The binder covers a surface of strands and loops on a putative bacterial 3-methyladenine DNA glycosylase, where exposed aromatic side chains lie among arginines and lysines. It is a helical minibinder of 75 residues that meets this surface with helices 1, 3 and 4 and its C-terminus.

Target sequence: MKKLSREFYTRADTLQIAQDLLGKTLVIPNADGARVSGMIVETEAYLGIEDKAAHSYGNRRTKRTETMFATGGTVYIFFIYGMYFQFNVVVGEKDVPHAVLIRAVEPIENIELMRERRGAMKDTNLTSGPGKLCIALGVDKTFNNEDLLGNRAWLEECAKISDEKITCGKRVGIDYAEEYAEKLWRFWITDNPFVSRKSLRQAPANRR

Starting binder: GRKEFIRVDDQFFLMLKKIAAEGDREKLIQLKKDYLEKMKEFPDPQFEIIIIEMANLMDRVIEAGPHYEDVFDLI

This is the structural model for those sequences.
């Protein structure tokens, strides 16, 4: 188990990073030091000031979005829908506000704690959404600006998921983003049961 | 403040889930109007994106009709 290096996150190709994140293990130790982890199975890429779906669109730089402008490997936590957090990985060089949203993970370590945090439900519903996985992994606002090279949250290396096992499609919930709503900048591991429900029912677009 | 914004946003999210389950499209449309009117009380730019995303979620729930649970499954 080996933490991803800075060089993984600071690459310029955000779409490639979003795909390369599939199969990596997100590790967030519990307060008692026990590992809590999930394998990333679904990501969305947000491409900065040109992307009408990105929080940084139009160079929007506020107290809320400031973290997006940090160096690659910085965690950007966004509060949404009254009660959820979204876990974003900042990518690229400092002042290039690109990010990858982690949409779903497959539980790996400490699944019992995830069940406690999420309540009684099917295991495939523990972490199959961006808000769901944050609750399961114990992510809150205090993770904002954390460094993924540090010890509060990190990603571990694993074998690259081959291209034929990756499906792409439209990002979720961004119909307001005009032509950017049509970009196929959501990526997931084909047929993985922990991918969000819409991804499982959606036929792959332009996979060939 | 921020604490009050979060409390109000959470209240609207809970109302959205309840009304969606009741299947009352006109109440959902009214809920979105009420939300946007209430959120004028929170003009700080740091809340703008959060408000836009909630309004968009409400639109997705309205459009989903009987399939509203599919929308909630994705968040």
């Amino acid at each position: 188990m080996k933490k991803l290096s800075r060089e993984f996150y600071t690459r310029a190709d955000t779409l490639q990073i979003a795909q390369d994140l599939l199969g990596k293990t997100l590790v967030i130790p519990n307060a008692d030091g026990a590992r809590v982890s999930g394998m990333i199975v679904e990501t969305e890429a947000y491409l900065g000031i040109e992307d009408k779906a990105a929080h940084s669109y139009g160079n929007r730089r506020t107290k809320r979005t400031e973290t997006m402008f940090a160096t690659g490997g910085t965690v950007y936590i966004f509060f949404i829908y009254g009660m959820y957090f979204q876990f974003n990985v900042v990518v690229g060089e400092k002042d290039v506000p690109h990010a990858v949203l982690i949409r779903a993970v497959e539980p790996i370590e400490n699944i019992e704690l995830m069940r406690e945090r999420r309540g009684a439900m099917k295991d495939t519903n523990l972490t199959s959404g961006p808000g769901k996985l944050c609750i399961a992994l114990g992510v809150d606002k205090t993770f904002n600006n954390e460094d993924l090279l540090g010890n509060r949250a990190w990603l571990e290396e694993c074998a690259k998921i081959s291209d034929e096992k990756i499906t792409c499609g439209k990002r979720v919930g961004i119909d307001y983003a005009e032509e950017y709503a049509e970009k196929l900048w959501r990526f997931w591991i084909t047929d993985n049961p922990f991918v969000s429900r819409k991804s499982l029912r959606q036929a792959p677009a332009n996979r060939r | 403040g921020r604490k009050e914004f979060i409390r109000v946003d959470d209240q609207f999210f809970l109302m959205l889930k309840k009304i969606a389950a009741e299947g009352d499209r006109e109440k959902l449309i009214q809920l979105k109007k009420d939300y946007l009117e209430k959120m004028k009380e929170f003009p700080d730019p740091q809340f703008e994106i959060i408000i836009i995303e909630m309004a968009n979620l409400m639109d997705r729930v309205i459009e989903a009709g009987p399939h509203y649970e599919d929308v909630f499954d994705l968040i």

Every structure and every effect on binding described here is computed, not measured. Each variant is compared with the template, meaning the best design so far, and replacements are always in the binder.

Phe13Ser removes a helix 1 ring that rests against target Tyr81, Met83 and Tyr84. The replacement is predicted to be deleterious. Serine hydrogen-bonds to the Tyr81 backbone and touches target Gly82, which apparently does not repay the loss of broad nonpolar packing.

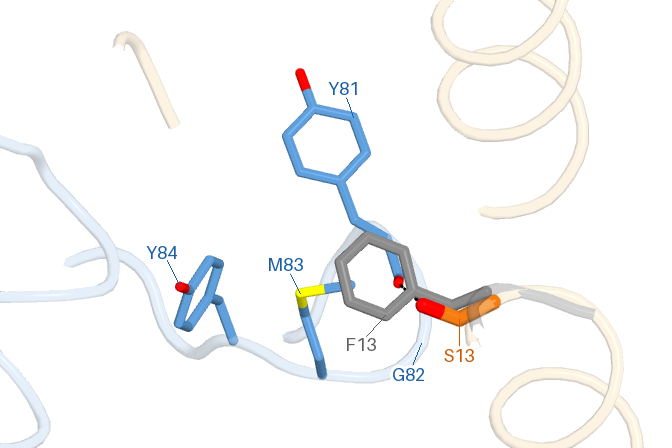
Phe13Ser beside target Tyr81, Met83 and Tyr84, with the old side chain gray, the new one orange and target residues blue. Throughout, dashed lines are the polar contacts of just the one model drawn; the description keeps to bonds found in a majority of the models.

Asp9Asn alters a helix 1 residue that lies against target Gly82 and hydrogen-bonds to its backbone. This is expected to hurt badly. Asparagine keeps no stable contact despite its similar shape, so the site probably depends on the carboxylate, a stronger hydrogen-bond acceptor.

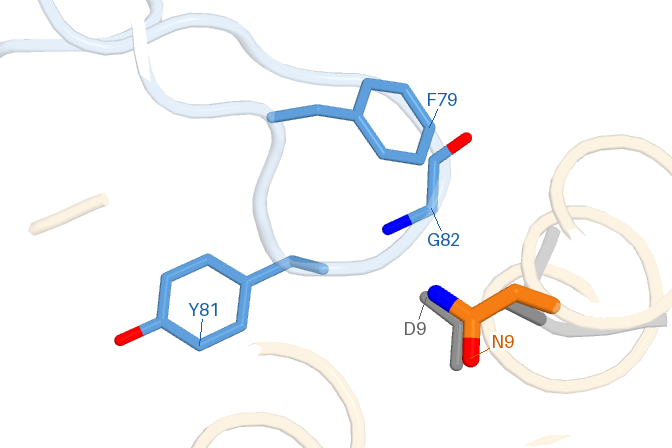
Asp9Asn with target Phe79, Tyr81 and Gly82.

In helix 3, Met54Ser shortens a side chain that leans on target Tyr81. It is predicted to be damaging. Serine hardly reaches the ring, and the lost hydrophobic cover seems to outweigh hydrogen bonds gained elsewhere.

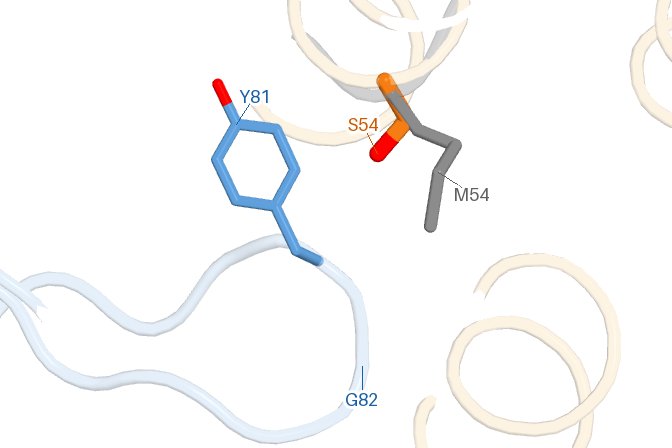
Met54Ser near target Tyr81 and Gly82.

Ile6Asp puts a charge where helix 1 touches target Phe79. The replacement is predicted to be beneficial, and this variant becomes the template. Aspartate keeps the Phe79 contact and forms a salt bridge with target Arg64, suggesting that an acid suits this basic edge of the aromatic patch.

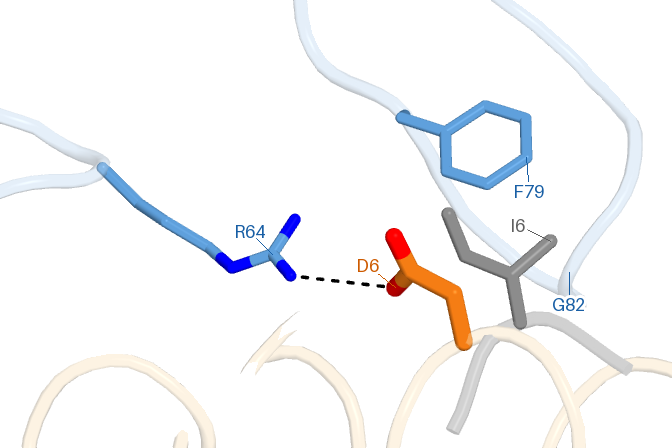
Ile6Asp with target Arg64 and Phe79.

Ile49Thr changes a helix 3 residue nestled against target His55, Phe78 and Tyr176. The effect is predicted to be severely deleterious. The binder can no longer be placed reliably, so its new contacts are unknown, but threonine may be too small and polar for these rings.

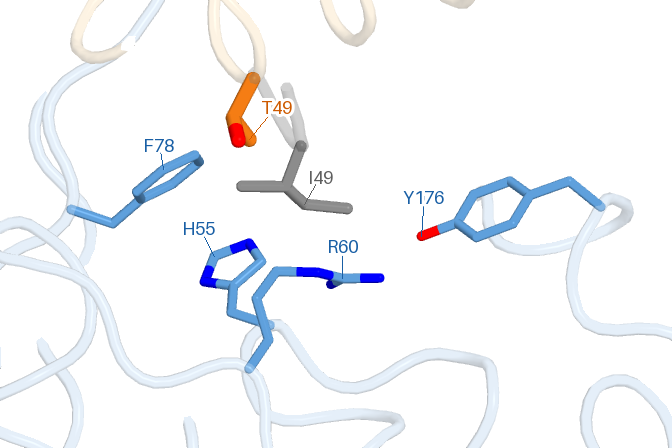
Ile49Thr among target His55, Phe78 and Tyr176.

Next door, Ile50Asn replaces a nonpolar side chain lying against target Arg64 and Phe78. It is expected to help and is carried forward. Asparagine still touches Phe78 while hydrogen-bonding to Arg64 and the backbone of target Phe79. The amide likely satisfies polar groups that isoleucine cannot.

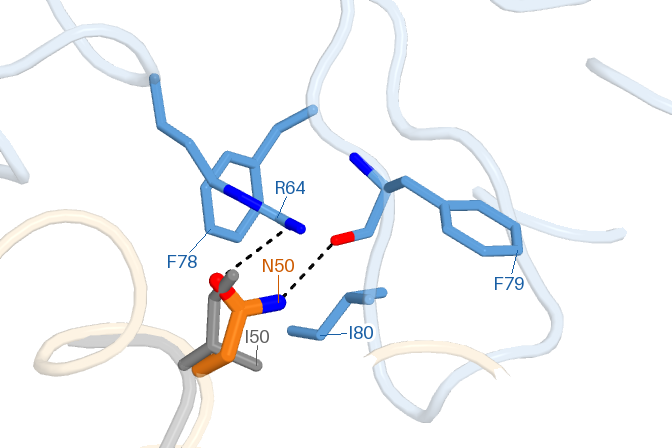
Ile50Asn with target Arg64, Phe78 and Phe79.

Leu74Trp enlarges a helix 4 residue that contacts target Val172 and Ser196 and hydrogen-bonds through its backbone to target Arg103. The replacement is predicted to be damaging. Tryptophan retains all of this and also reaches target Arg197, so the local contacts do not explain the result.

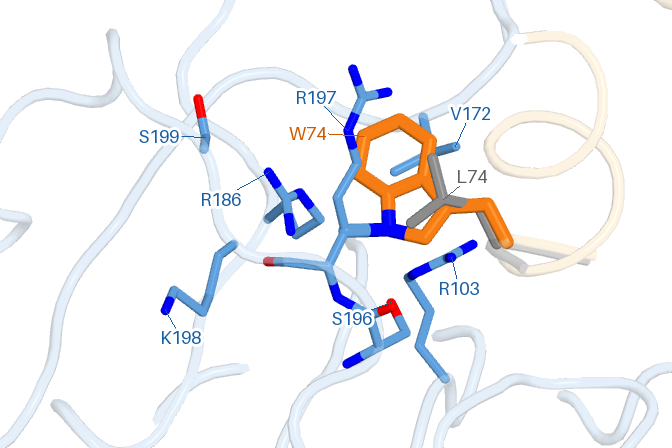
Leu74Trp with target Arg103, Val172, Ser196 and Arg197.

Asn56Glu affects a helix 3 amide that rests on target Tyr176 and hydrogen-bonds to target Asp175 and the Gly173 backbone. It is expected to hurt greatly, and no trustworthy binding pose emerges. Glutamate's side chain cannot donate hydrogen bonds and would bring negative charge near Asp175, either of which could be responsible.

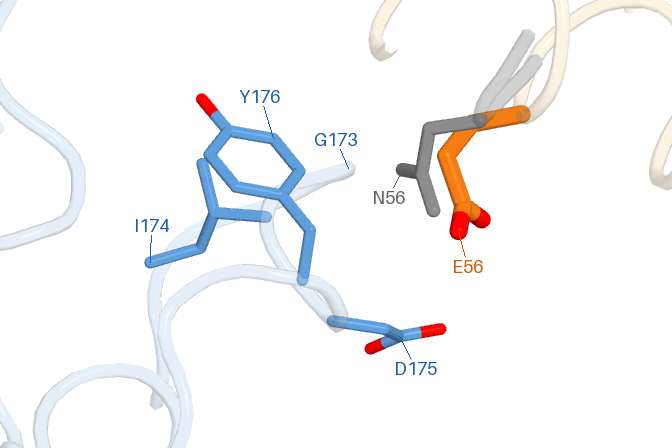
Asn56Glu beside target Gly173, Asp175 and Tyr176.

Asp6Asn + Leu14Ser changes both the aspartate that meets target Arg64 and Phe79 and a helix 1 leucine touching target Met83. Together they are predicted to be highly damaging. Asn6 stays on Phe79 without the salt bridge, and Ser14 has no lasting contact. This variant cannot apportion the cost between them.

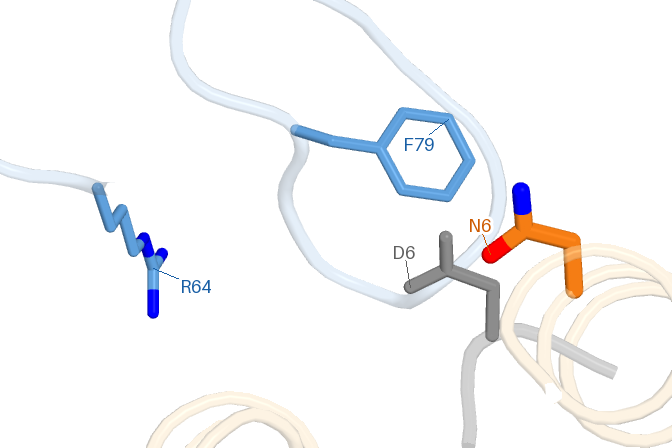
Asp6Asn with target Arg64 and Phe79.

Asp10Glu + Ile49Trp lengthens a helix 1 acid next to target Gly82 and enlarges the isoleucine now against target His55, Arg60 and Phe78. The pair is predicted to be neutral, so the template stands. Glu10 stays by Gly82, while Trp49 hydrogen-bonds to His55 and spreads over target Arg64, Phe78 and Ile80. Binder Asp6 loses its salt bridge, so gains and losses may cancel.

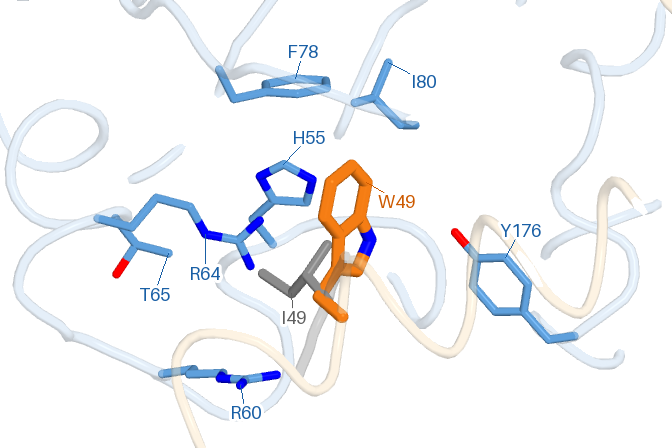
Ile49Trp among target His55, Arg64, Phe78 and Ile80.

Phe13Tyr + Phe47Arg adds a hydroxyl to the ring facing target Tyr81, Met83 and Tyr84, and replaces a helix 3 ring lying on target Arg64. This combination is predicted to be strongly deleterious. Tyr13 keeps its packing and hydrogen-bonds to Tyr84, but Arg47 finds no steady partner and binder Asp6 loses its salt bridge. Repulsion from Arg64 is plausible, though neither replacement is tested alone.

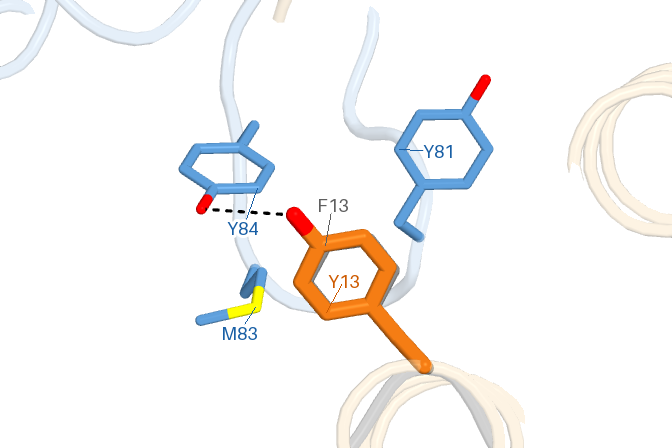
Phe13Tyr with target Tyr81, Met83 and Tyr84.

Arg2Leu + Met54Val removes a helix 1 positive charge adjoining target Arg64 and swaps the methionine on target Tyr81. The pair is predicted to be tolerated, with no clear gain, and is not kept. Leu2 only grazes Arg64, while Val54 contacts target Ile80 and Tyr81. Set beside the serine variant, this suggests that position 54 needs nonpolar character more than length.

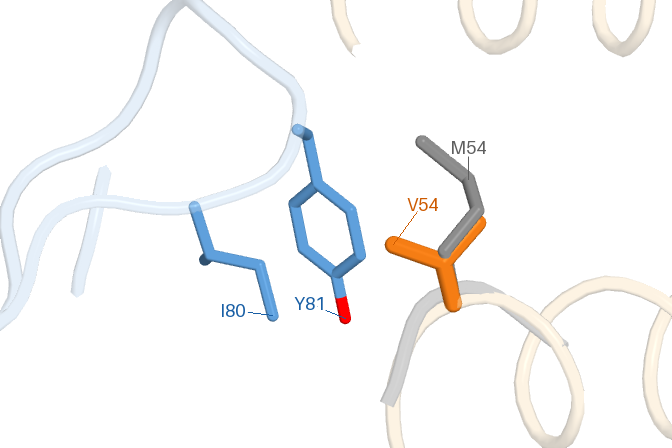
Met54Val against target Ile80 and Tyr81.

Leu14Lys puts a charge in place of the leucine touching target Met83. It is expected to make little difference, and the template is unchanged. Lysine gives up that contact, which therefore seems dispensable. Its loss alone probably does not explain Asp6Asn + Leu14Ser, although serine could carry a separate cost in a helix.

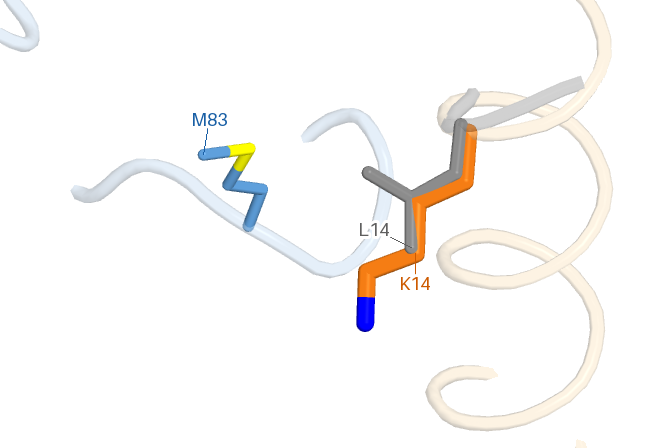
Leu14Lys near target Met83.

Glu53Gly strips away a helix 3 side chain that lies against target Ile80 and Tyr176 and hydrogen-bonds to the latter. The replacement is predicted to be very damaging. The binder's placement becomes uncertain, perhaps because glycine both removes these contacts and loosens the helix.

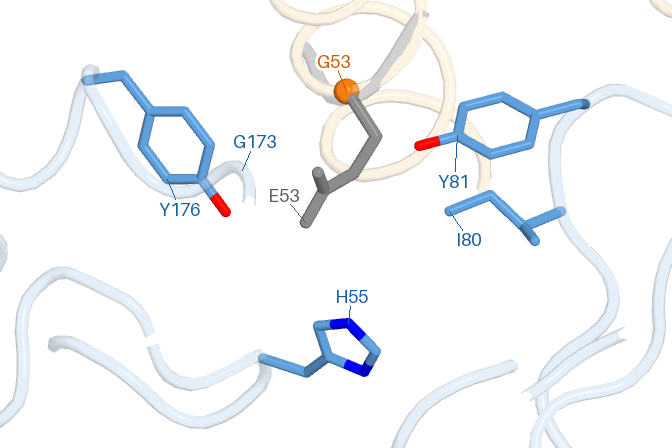
Glu53Gly, superimposed on the template's pose, with target Ile80 and Tyr176.

Arg2Ala + Asp10Gly trims the arginine beside target Arg64 and the aspartate against target Gly82. The pair is predicted to be advantageous and enters the template. Both new residues make only glancing contact, while binder Gln46 gains a hydrogen bond to Arg64 and binder Asn56 settles against target Asp175. Relief of repulsion or crowding may improve the fit, but neither replacement can be credited alone.

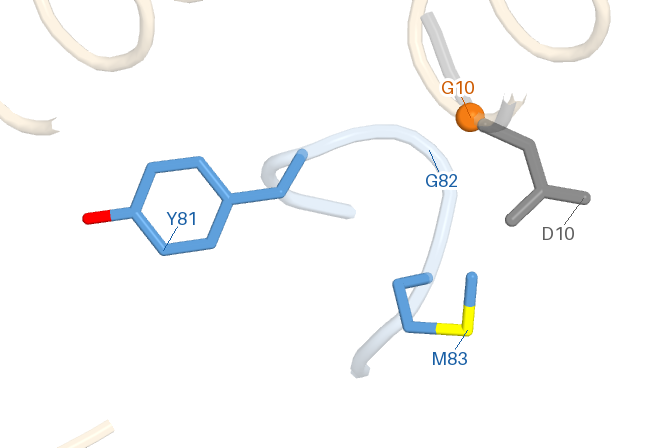
Asp10Gly with target Tyr81, Gly82 and Met83.

Glu53Gln removes the charge from the side chain that meets target Ile80 and Tyr176. It is predicted to be neutral and is not adopted. Glutamine preserves the packing and the Tyr176 hydrogen bond, and also bonds to target His55. Given the glycine result, reach and hydrogen bonding appear to matter here more than charge.

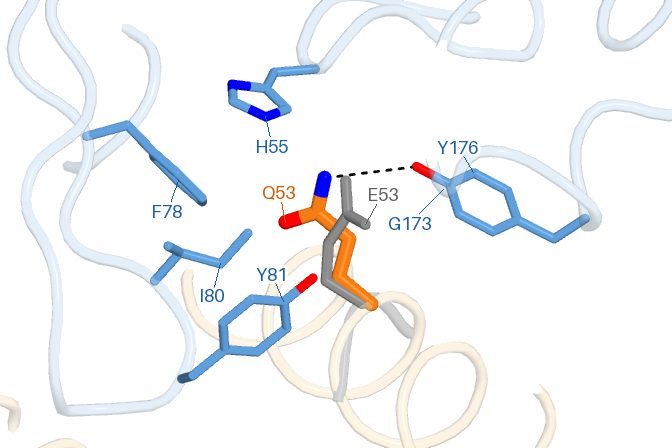
Glu53Gln with target His55, Ile80 and Tyr176.

Ile52Phe + Asp70Gln changes a helix 3 residue on target Tyr176 and a helix 4 acid that touches target Lys198 and pairs with target Arg201. The combination is expected neither to help nor to hurt, leaving the template as it is. Phe52 remains on Tyr176, whereas Gln70 loses the salt bridge and merely brushes target Leu200. That bridge may be inessential, or the larger ring may compensate.

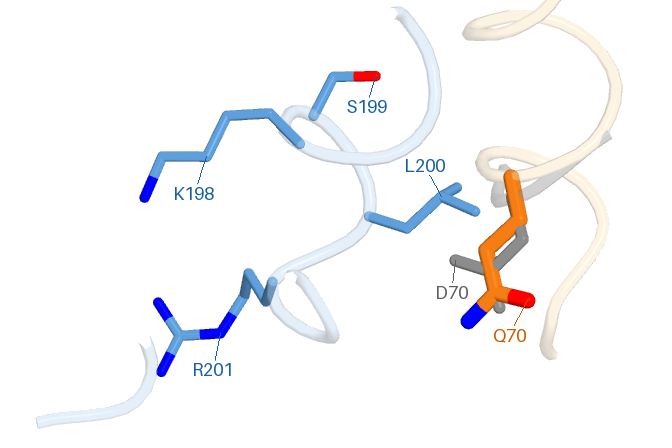
Asp70Gln near target Lys198, Leu200 and Arg201.

The best design overall carries Arg2Ala + Ile6Asp + Asp10Gly + Ile50Asn. Together these are predicted to be strongly beneficial relative to the start, and the interface is modelled with confidence.

Final binder: GAKEFDRVDGQFFLMLKKIAAEGDREKLIQLKKDYLEKMKEFPDPQFEINIIEMANLMDRVIEAGPHYEDVFDLI

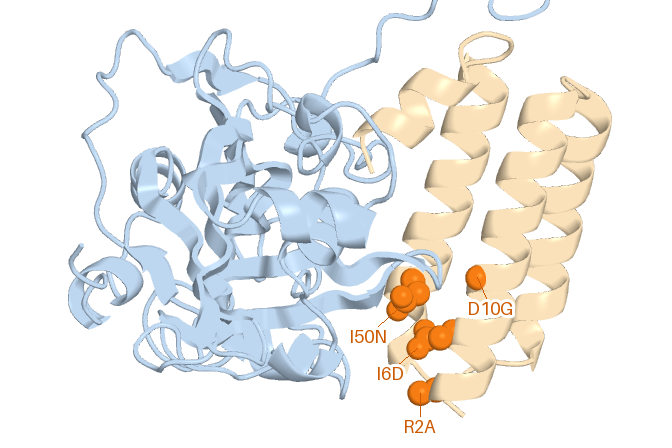
The whole final complex, with the target pale blue, the binder pale orange and side chains that differ from the start as orange spheres.

The predictions favor a binder that covers this target's aromatic residues with nonpolar side chains. That means phenylalanine at position 13 against target Tyr81, Met83 and Tyr84, a bulky hydrophobic residue at 49 against target His55 and Phe78, and methionine or valine at 54 on Tyr81.

Around this core, they favor closely matched polar groups: aspartate at 9 for the target's Gly82 backbone, aspartate at 6 and asparagine at 50 for its Arg64 and Phe79, glutamate or glutamine at 53 for its Tyr176, and asparagine at 56 for its Gly173 and Asp175. Small residues at binder positions 2 and 10 are favored as a pair, while 14, 52 and 70 appear to allow some variation.

The predictions argue against small polar residues at binder positions 13, 49 and 54, asparagine at 9, glycine at 53, glutamate at 56 and tryptophan at 74. More tentatively, they also disfavor positive charge near target Arg64.